Target, an ester cyclase from Ahniella affigens (possibly one domain of it): MKTQSRWSHTLKRMLATCLAILGIGGMPCPGSASDHILEQNKALVRQVYEQGLSRGEFKVPYTSDFIGHGGNRTFDHAAGLAEAKGFRTAFPDLEARVDLILAEGDLVSARWTATGTNTGAAMGIPATGKRVQISGTAVFRIQDGAIAEEWTSGDNLGLMRQLGLLPAALTTPSPKEAAQR

Starting binder, a 65-residue minibinder: MEEFTMEELIIMLDFLLIIFIAYDDDDPDDGAPGGFFSFSDDEMEYLEEVAERLLEQYLRQRRRR

Folding the sequences together gives this model.
Amino acid sequence: MKTQSRWSHTLKRMLATCLAILGIGGMPCPGSASDHILEQNKALVRQVYEQGLSRGEFKVPYTSDFIGHGGNRTFDHAAGLAEAKGFRTAFPDLEARVDLILAEGDLVSARWTATGTNTGAAMGIPATGKRVQISGTAVFRIQDGAIAEEWTSGDNLGLMRQLGLLPAALTTPSPKEAAQR
Amino acid sequence: MEEFTMEELIIMLDFLLIIFIAYDDDDPDDGAPGGFFSFSDDEMEYLEEVAERLLEQYLRQRRRR
């Protein structure tokens, strides 16, 4: 048994009221609803970095079946959240900003930059005292105002080098790679 | 690879050991790495080679003491 949509009744009343009040005049452009959803989706993703990572305000909703992708591995929401909190512990002055953000359909693409000083210890990182700056990219799929999927790539080797935890030699192409044309 | 001090070698080897232990952990309840520290197989292979070279250097320097 199909329930009648309250939206159908409400929409009809609103349209009739608007016509009666305005008398003569143009209707609003119908295309702006789609652009509004894209802006909402971008705002959710910006919050992940600028409120979540930077301020510890992890309030963006995730779907119950969320899956993240990094490198050749997947991760769930709990693992991603634990990692973000670990970064805030290792870098208590962590600041992350979204440099570029684009949305199309249910996808949002973001480029971010993060800075901080490693005065804490977490995730196997000792307190090195070093200041770092790294960047990365992530693509998010949004479903009904919640993050459903993420593909992320950050400069993990660069972070390790800036902290003095990895030799700089990993930034130089191998002789084999350099010789290939 | 350049020659590092013993302090530098210990710091790098300790960190790489922690990464290798976390990477080999099959227990899903251990708080698996998030997306940032999810290394590809090629990255892990390279890190293993780096660790081998650093260990060789450490052992050479330790013998000179």

The site on the target includes strand residues R73, F75, W112 and I134, helix residues E83, F87 and N156 to R161, and loops around N72, M123 to I125, and L165 to T171. The binder meets it with two helices and the loop between them. All structures and outcomes here are computed, so they are plausible predictions that no measurement has checked. Each round alters the template, meaning the best design so far, and is judged against it.

## Round 1: F37→M

Problem. Binder loop residue F37 packs against target F87, M123 and I125, and its backbone hydrogen-bonds to E83. Would F37→M strengthen the predicted grip?

Solution. Yes, the modelled grip strengthens, and this becomes the template. M37 keeps E83 and F87 but leaves M123 and I125. Binder S38 and F39 gain backbone hydrogen bonds to target N156 and N72, respectively. Flexible methionine may let the loop settle better than a rigid ring does.

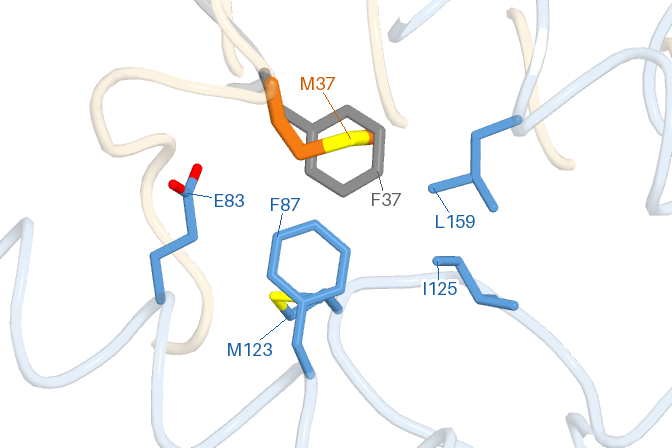
F37→M near target E83, F87, M123 and I125, with the old side chain gray, the new one orange and target residues blue. Each close-up shows one of several predicted models, with close polar atoms joined by dashes; the text goes by what most predictions agree on, which may be fewer bonds.

## Round 2: G34→P and F36→W

Problem. In the binder's loop, G34 hydrogen-bonds to target E83, while F36 fills a pocket including F87, W112, I134 and L159. After G34→P and F36→W, is binding predicted to be more or less avid?

Solution. Much less avid, it seems. P34 touches target M123 and, lacking a backbone NH, loses the E83 bond. W36 shifts from W112 and I134 toward M123, I125 and M160. Either proline's stiffness or tryptophan's bulk could be displacing the loop.

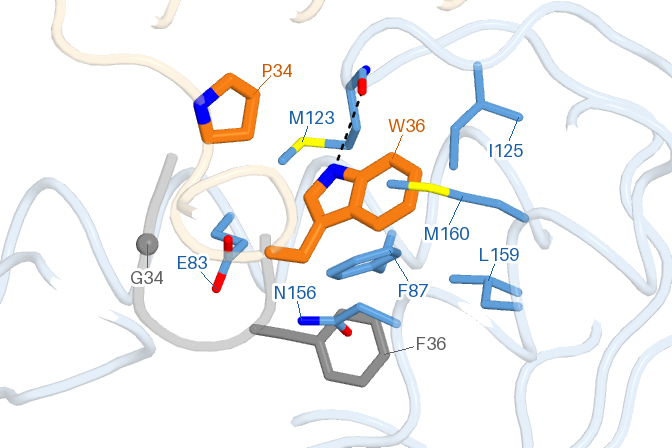
G34→P and F36→W with target E83, F87, M123 and I125.

## Round 3: E43→N and R53→Y

Problem. On the binder's second helix, E43 rests against target L157, and R53 has no lasting contact. How do E43→N and R53→Y compare with the template?

Solution. They probably underperform it by a wide margin, and no reliable complex emerges. Short asparagine may cover L157 poorly and favors helices less, but neither substitution is tested alone.

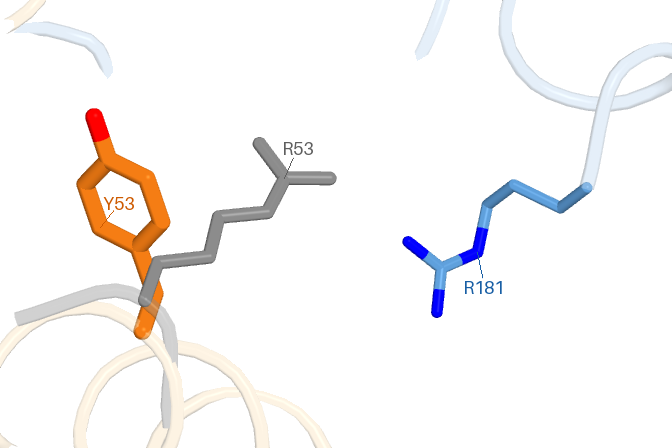
R53→Y, drawn in the template's pose, with target R181.

## Round 4: M12→K and F39→A

Problem. M12, on the binder's first helix, lies against target L165, L166 and P167. Binder loop residue F39 packs against N156 and L157, with a backbone bond to N72. Do M12→K and F39→A improve predicted binding?

Solution. No, predicted binding declines sharply, leaving the binder's placement uncertain. One substitution brings charge to a nonpolar patch and the other removes a ring, so both may contribute.

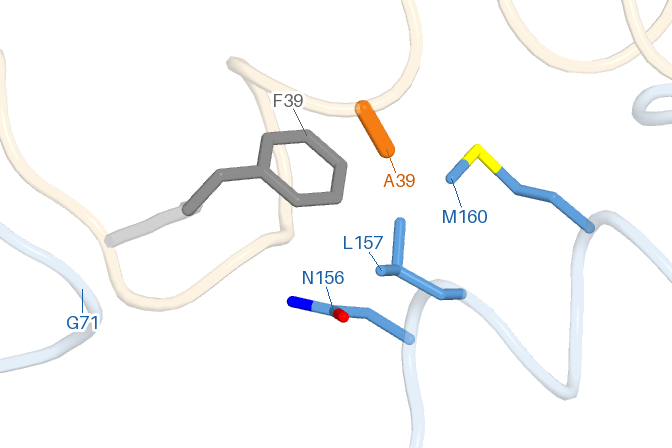
F39→A, drawn in the template's pose, with target N156, L157 and M160.

## Round 5: M12→I

Problem. Binder M12 spans target L165 to P167. Does M12→I leave modelled binding intact?

Solution. No, it is predicted to impair binding severely, and no dependable pose is found. Isoleucine is also hydrophobic, so this position probably needs methionine's unbranched reach as well as its nonpolar character.

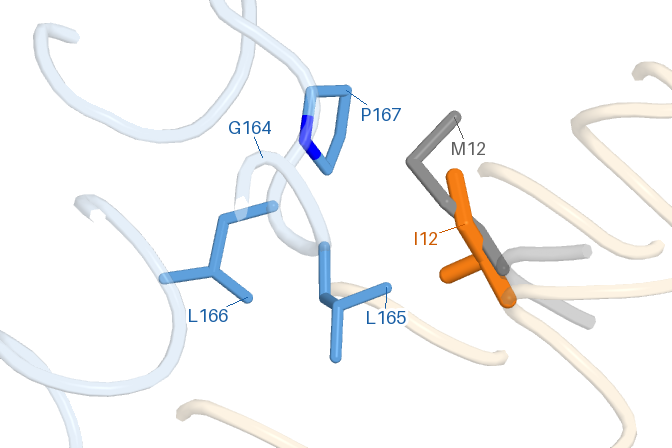
M12→I beside target L165, L166 and P167.

## Round 6: P33→F and R53→Q

Problem. Binder loop residue P33 only grazes target R73, F75, A79 and E83, and R53 holds no steady contact. Would P33→F and R53→Q strengthen the predicted grip?

Solution. Yes, computed binding strengthens, and both enter the template. F33 packs against target M123, and Q53 brushes L170. The added nonpolar contact may help, though the pair's effects cannot be separated.

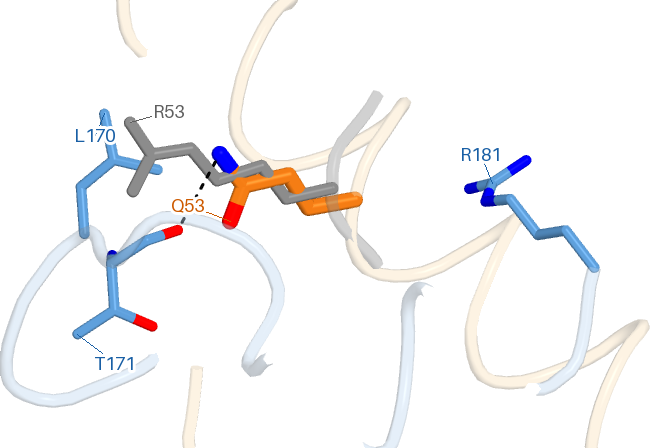
R53→Q near target L170, T171 and R181.

## Round 7: F36→I

Problem. Binder F36 occupies the pocket by target F87, W112 and I134, with backbone bonds to E83 and N156. After F36→I, is binding expected to be more or less avid?

Solution. Less avid, the model suggests. I36 keeps both bonds but packs only against E83 and F87. It seems to give up the deeper pocket with little gained in exchange.

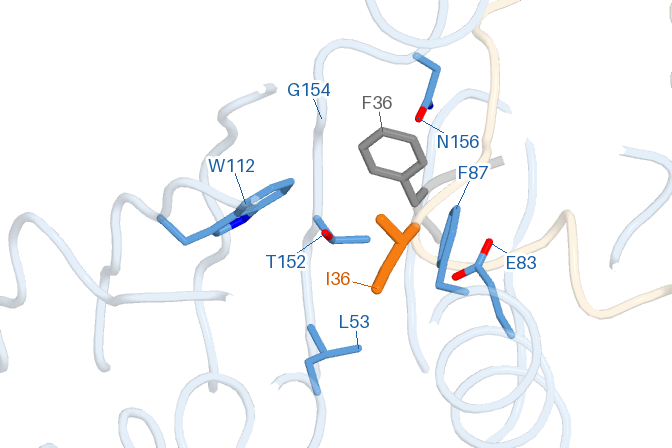
F36→I among target E83, F87, W112 and N156.

## Round 8: G34→H and G35→M

Problem. Binder G34 hydrogen-bonds to target E83, and G35 lightly touches G70, F75, E83 and T152. How do G34→H and G35→M compare with the template?

Solution. They probably underperform it badly. H34 trades E83 for target R73, F75 and the T74 backbone, while M35 bonds to E83. Binder F36 loses W112 and I134. Glycine may permit a tight turn that larger residues distort.

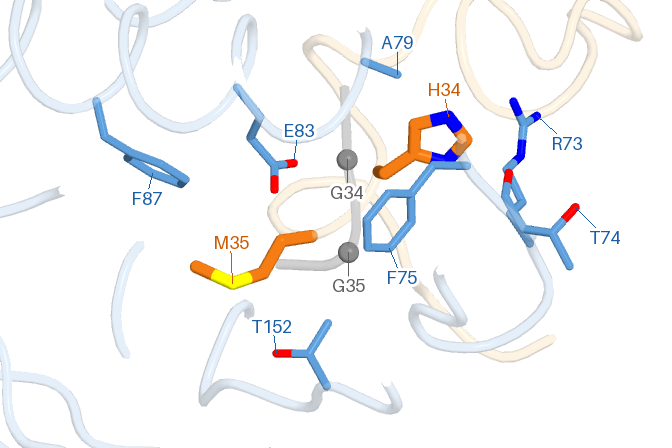
G34→H and G35→M with target R73, T74, F75 and E83.

## Round 9: F39→I

Problem. Binder F39 covers target N156, L157 and M160 and pairs its backbone with N72. Does F39→I improve predicted binding?

Solution. No, predicted binding falls steeply, with no trustworthy docked structure. A hydrophobic side chain is apparently not enough: branched isoleucine may fit poorly where a flat ring lies.

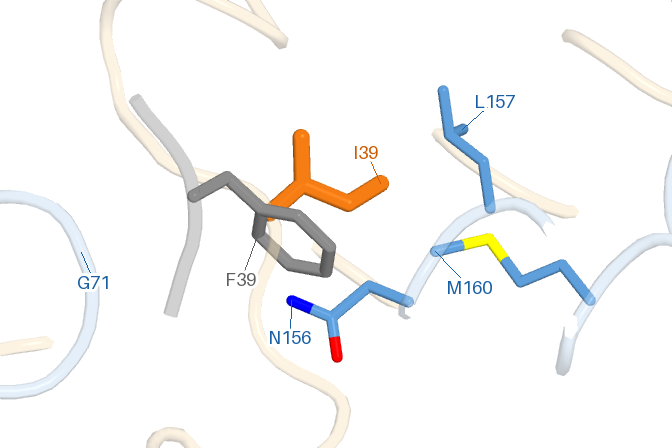
F39→I beside target N156, L157 and M160.

## Round 10: F36→Y

Problem. Binder F36 reaches target F87, W112, I134 and L159. Does F36→Y leave modelled binding intact?

Solution. Yes, it is essentially untouched in the model, and the template stays. Y36 keeps its backbone bonds but moves to target F75, G80 and T152 and hydrogen-bonds to E150. This alternative seat, with a partner for the hydroxyl, may offset the vacated pocket.

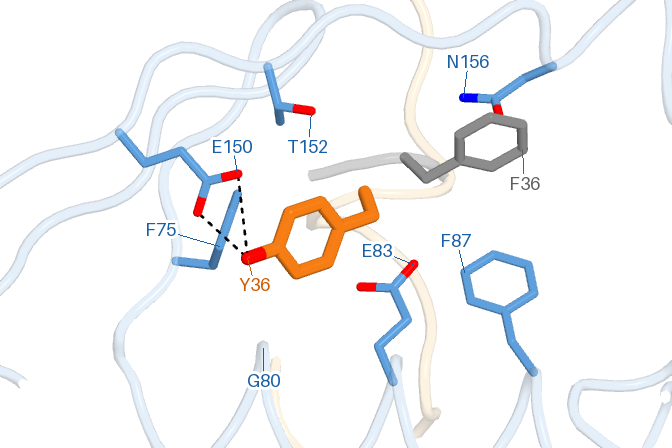
F36→Y with target F75, G80, E150 and T152.

## Round 11: A22→L and P28→S

Problem. Binder A22, on the first helix, and P28, in the loop, both skim target R73. Would A22→L and P28→S strengthen the predicted grip?

Solution. No, the modelled grip weakens greatly. L22 still only skims R73, and S28 has no stable contact. Elsewhere, binder Y23, F39 and M12 lose target R73, N72 and L166, respectively. An indirect change of shape is possible, but the local contacts explain little.

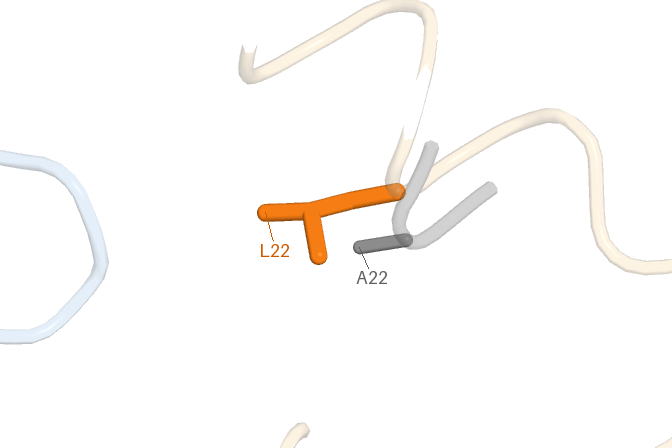
A22→L, with no target residue close enough to draw.

## Round 12: F15→Q and M37→E

Problem. F15, on the binder's first helix, packs against target G124, I125, M160 and L165. Binder M37 touches F87 and bonds to E83. After F15→Q and M37→E, is binding predicted to be more or less avid?

Solution. Far less avid, it seems, and the model cannot place the binder with confidence. Both substitutions make nonpolar contacts polar, and E37 might also repel target E83. Either could be responsible.

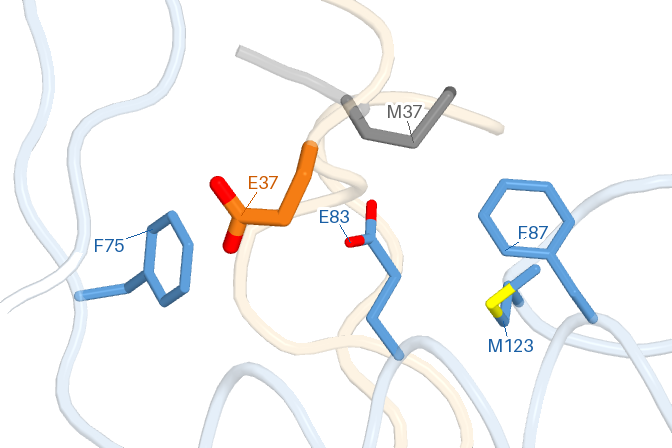
M37→E near target F75, E83, F87 and M123.

## Round 13: I11→R and E43→Q

Problem. I11, on the binder's first helix, just reaches target L165, and binder E43 lies against L157. How do I11→R and E43→Q compare with the template?

Solution. They probably outperform it, and both are carried forward. R11 packs against L165, presumably through its long carbon chain. Q43 keeps L157 and adds a hydrogen bond to N156, while binder I19 gains M160. Either substitution, or both, may supply the benefit.

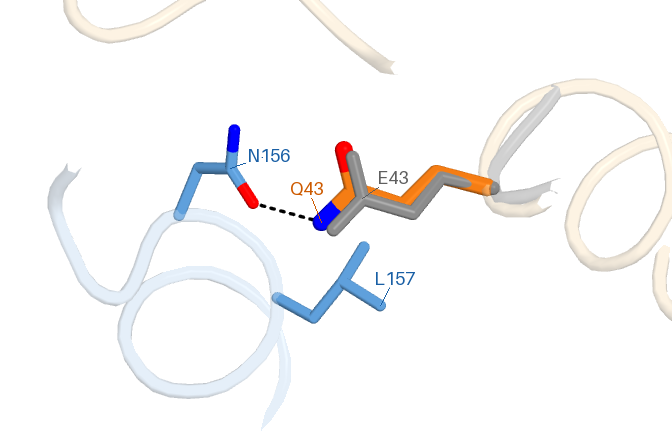
E43→Q beside target N156 and L157.

## Round 14: F39→N

Problem. Binder F39 still packs against target N156, L157 and M160, with its backbone bonded to N72. Does F39→N improve predicted binding?

Solution. No, predicted binding declines. N39 hydrogen-bonds to N156 but gives up the packing and the N72 bond, and binder M12 loses L166 and P167. A polar contact seems unable to replace the ring, consistent with the other substitutions here.

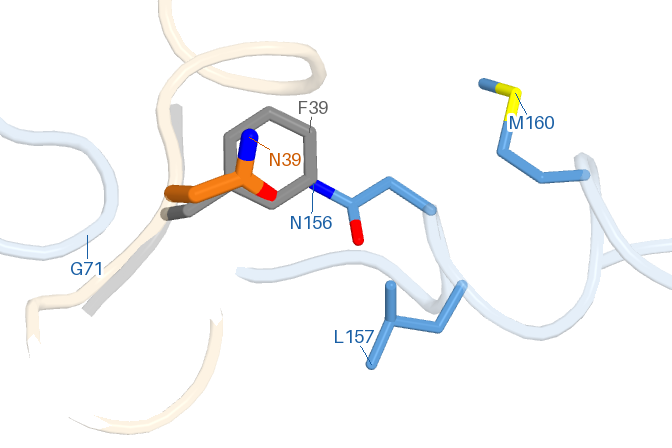
F39→N with target G71, N156, L157 and M160.

## Round 15: P28→E and S40→T

Problem. In the binder's loop, P28 now has no consistent contact, and S40 brushes target G71 and N72. Do P28→E and S40→T leave modelled binding intact?

Solution. Yes, it is predicted to be about the same, so neither is kept. E28 also finds no steady partner, and T40 packs against G71. Both positions probably lie at the interface's margin.

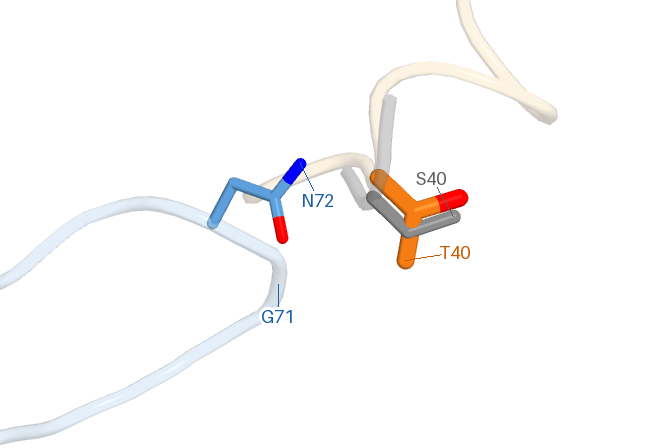
S40→T beside target G71 and N72.

## Round 16: L16→K

Problem. L16, on the binder's first helix, sits at the edge of target M160 and L166. Would L16→K strengthen the predicted grip?

Solution. No, the computed grip weakens. K16 hydrogen-bonds to the backbone of target L165, but binder F39 loses its N72 bond and L54 leaves P167. Charge beside this hydrophobic patch may cost more than the new bond returns.

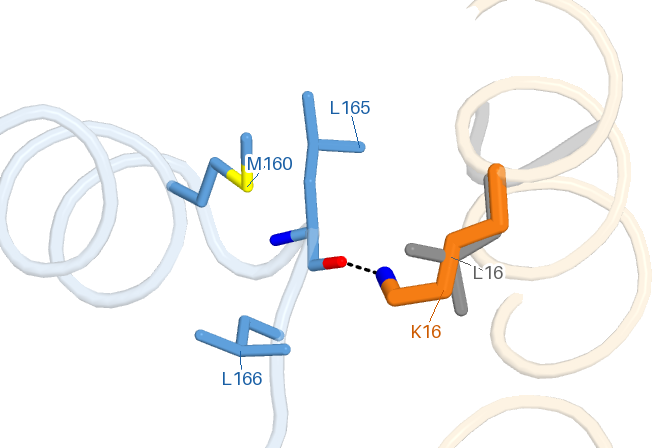
L16→K near target M160, L165 and L166.

## Round 17: L16→I and F36→P

Problem. Binder L16 lightly contacts target M160 and L166, while F36 fills the W112 pocket and bonds to E83 and N156. After L16→I and F36→P, is binding predicted to be more or less avid?

Solution. Apparently neither: modelled binding looks unchanged, and the template stays. I16 packs against L166. P36 loses the pocket and both bonds, resting on target F75 and T152, while binder F33 gains F87 and I125. These new contacts may compensate, so an aromatic residue at 36 is not always required.

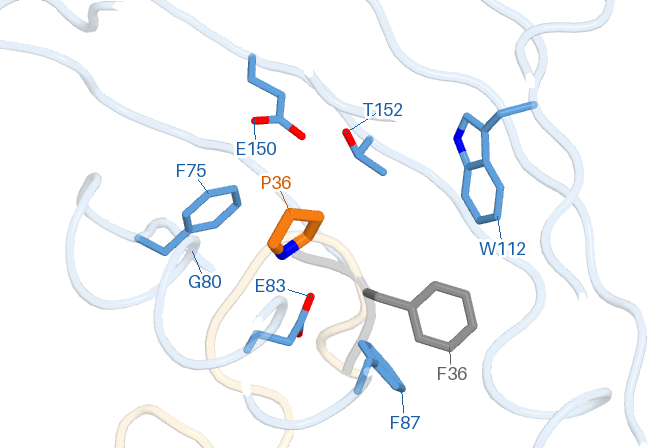
F36→P with target F75, E83, F87, W112 and T152.

## What the target wants

The best design comes from round 13 and carries I11→R, P33→F, F37→M, E43→Q and R53→Q. It is predicted to bind far better than the starting binder, with a confidently modelled interface.

Final binder: MEEFTMEELIRMLDFLLIIFIAYDDDDPDDGAFGGFMSFSDDQMEYLEEVAEQLLEQYLRQRRRR

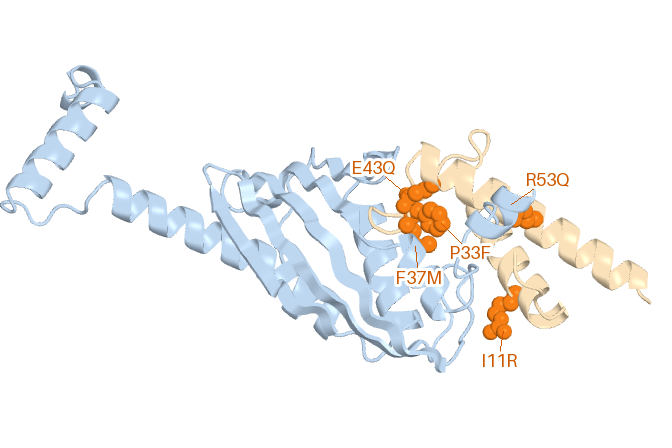
The final complex, with the target pale blue, the binder pale orange and side chains that differ from the start as orange spheres.

The predictions favor nonpolar cover for target L157, M160 and L165 to P167. Binder M12 and F39 have the clearest support, since even isoleucine serves poorly at either position. F15 and an uncharged, hydrophobic residue at 16 add to the cover, and Y46, L47, V50 and L54 extend it, though those four are untested.

In the binder's loop, the predictions favor backbone hydrogen bonds to target E83, N156 and N72, with glycines at 34 and 35 and methionine against F87 at 37. Phenylalanine at 36 fills the W112 pocket, but tyrosine, or proline alongside L16→I, does about as well through other contacts. F33 with Q53, and R11 with Q43, are favored as pairs.

The models argue against isoleucine at binder positions 12, 36 and 39, larger residues at the glycine turn, and trading hydrophobic packing for charge or an isolated hydrogen bond.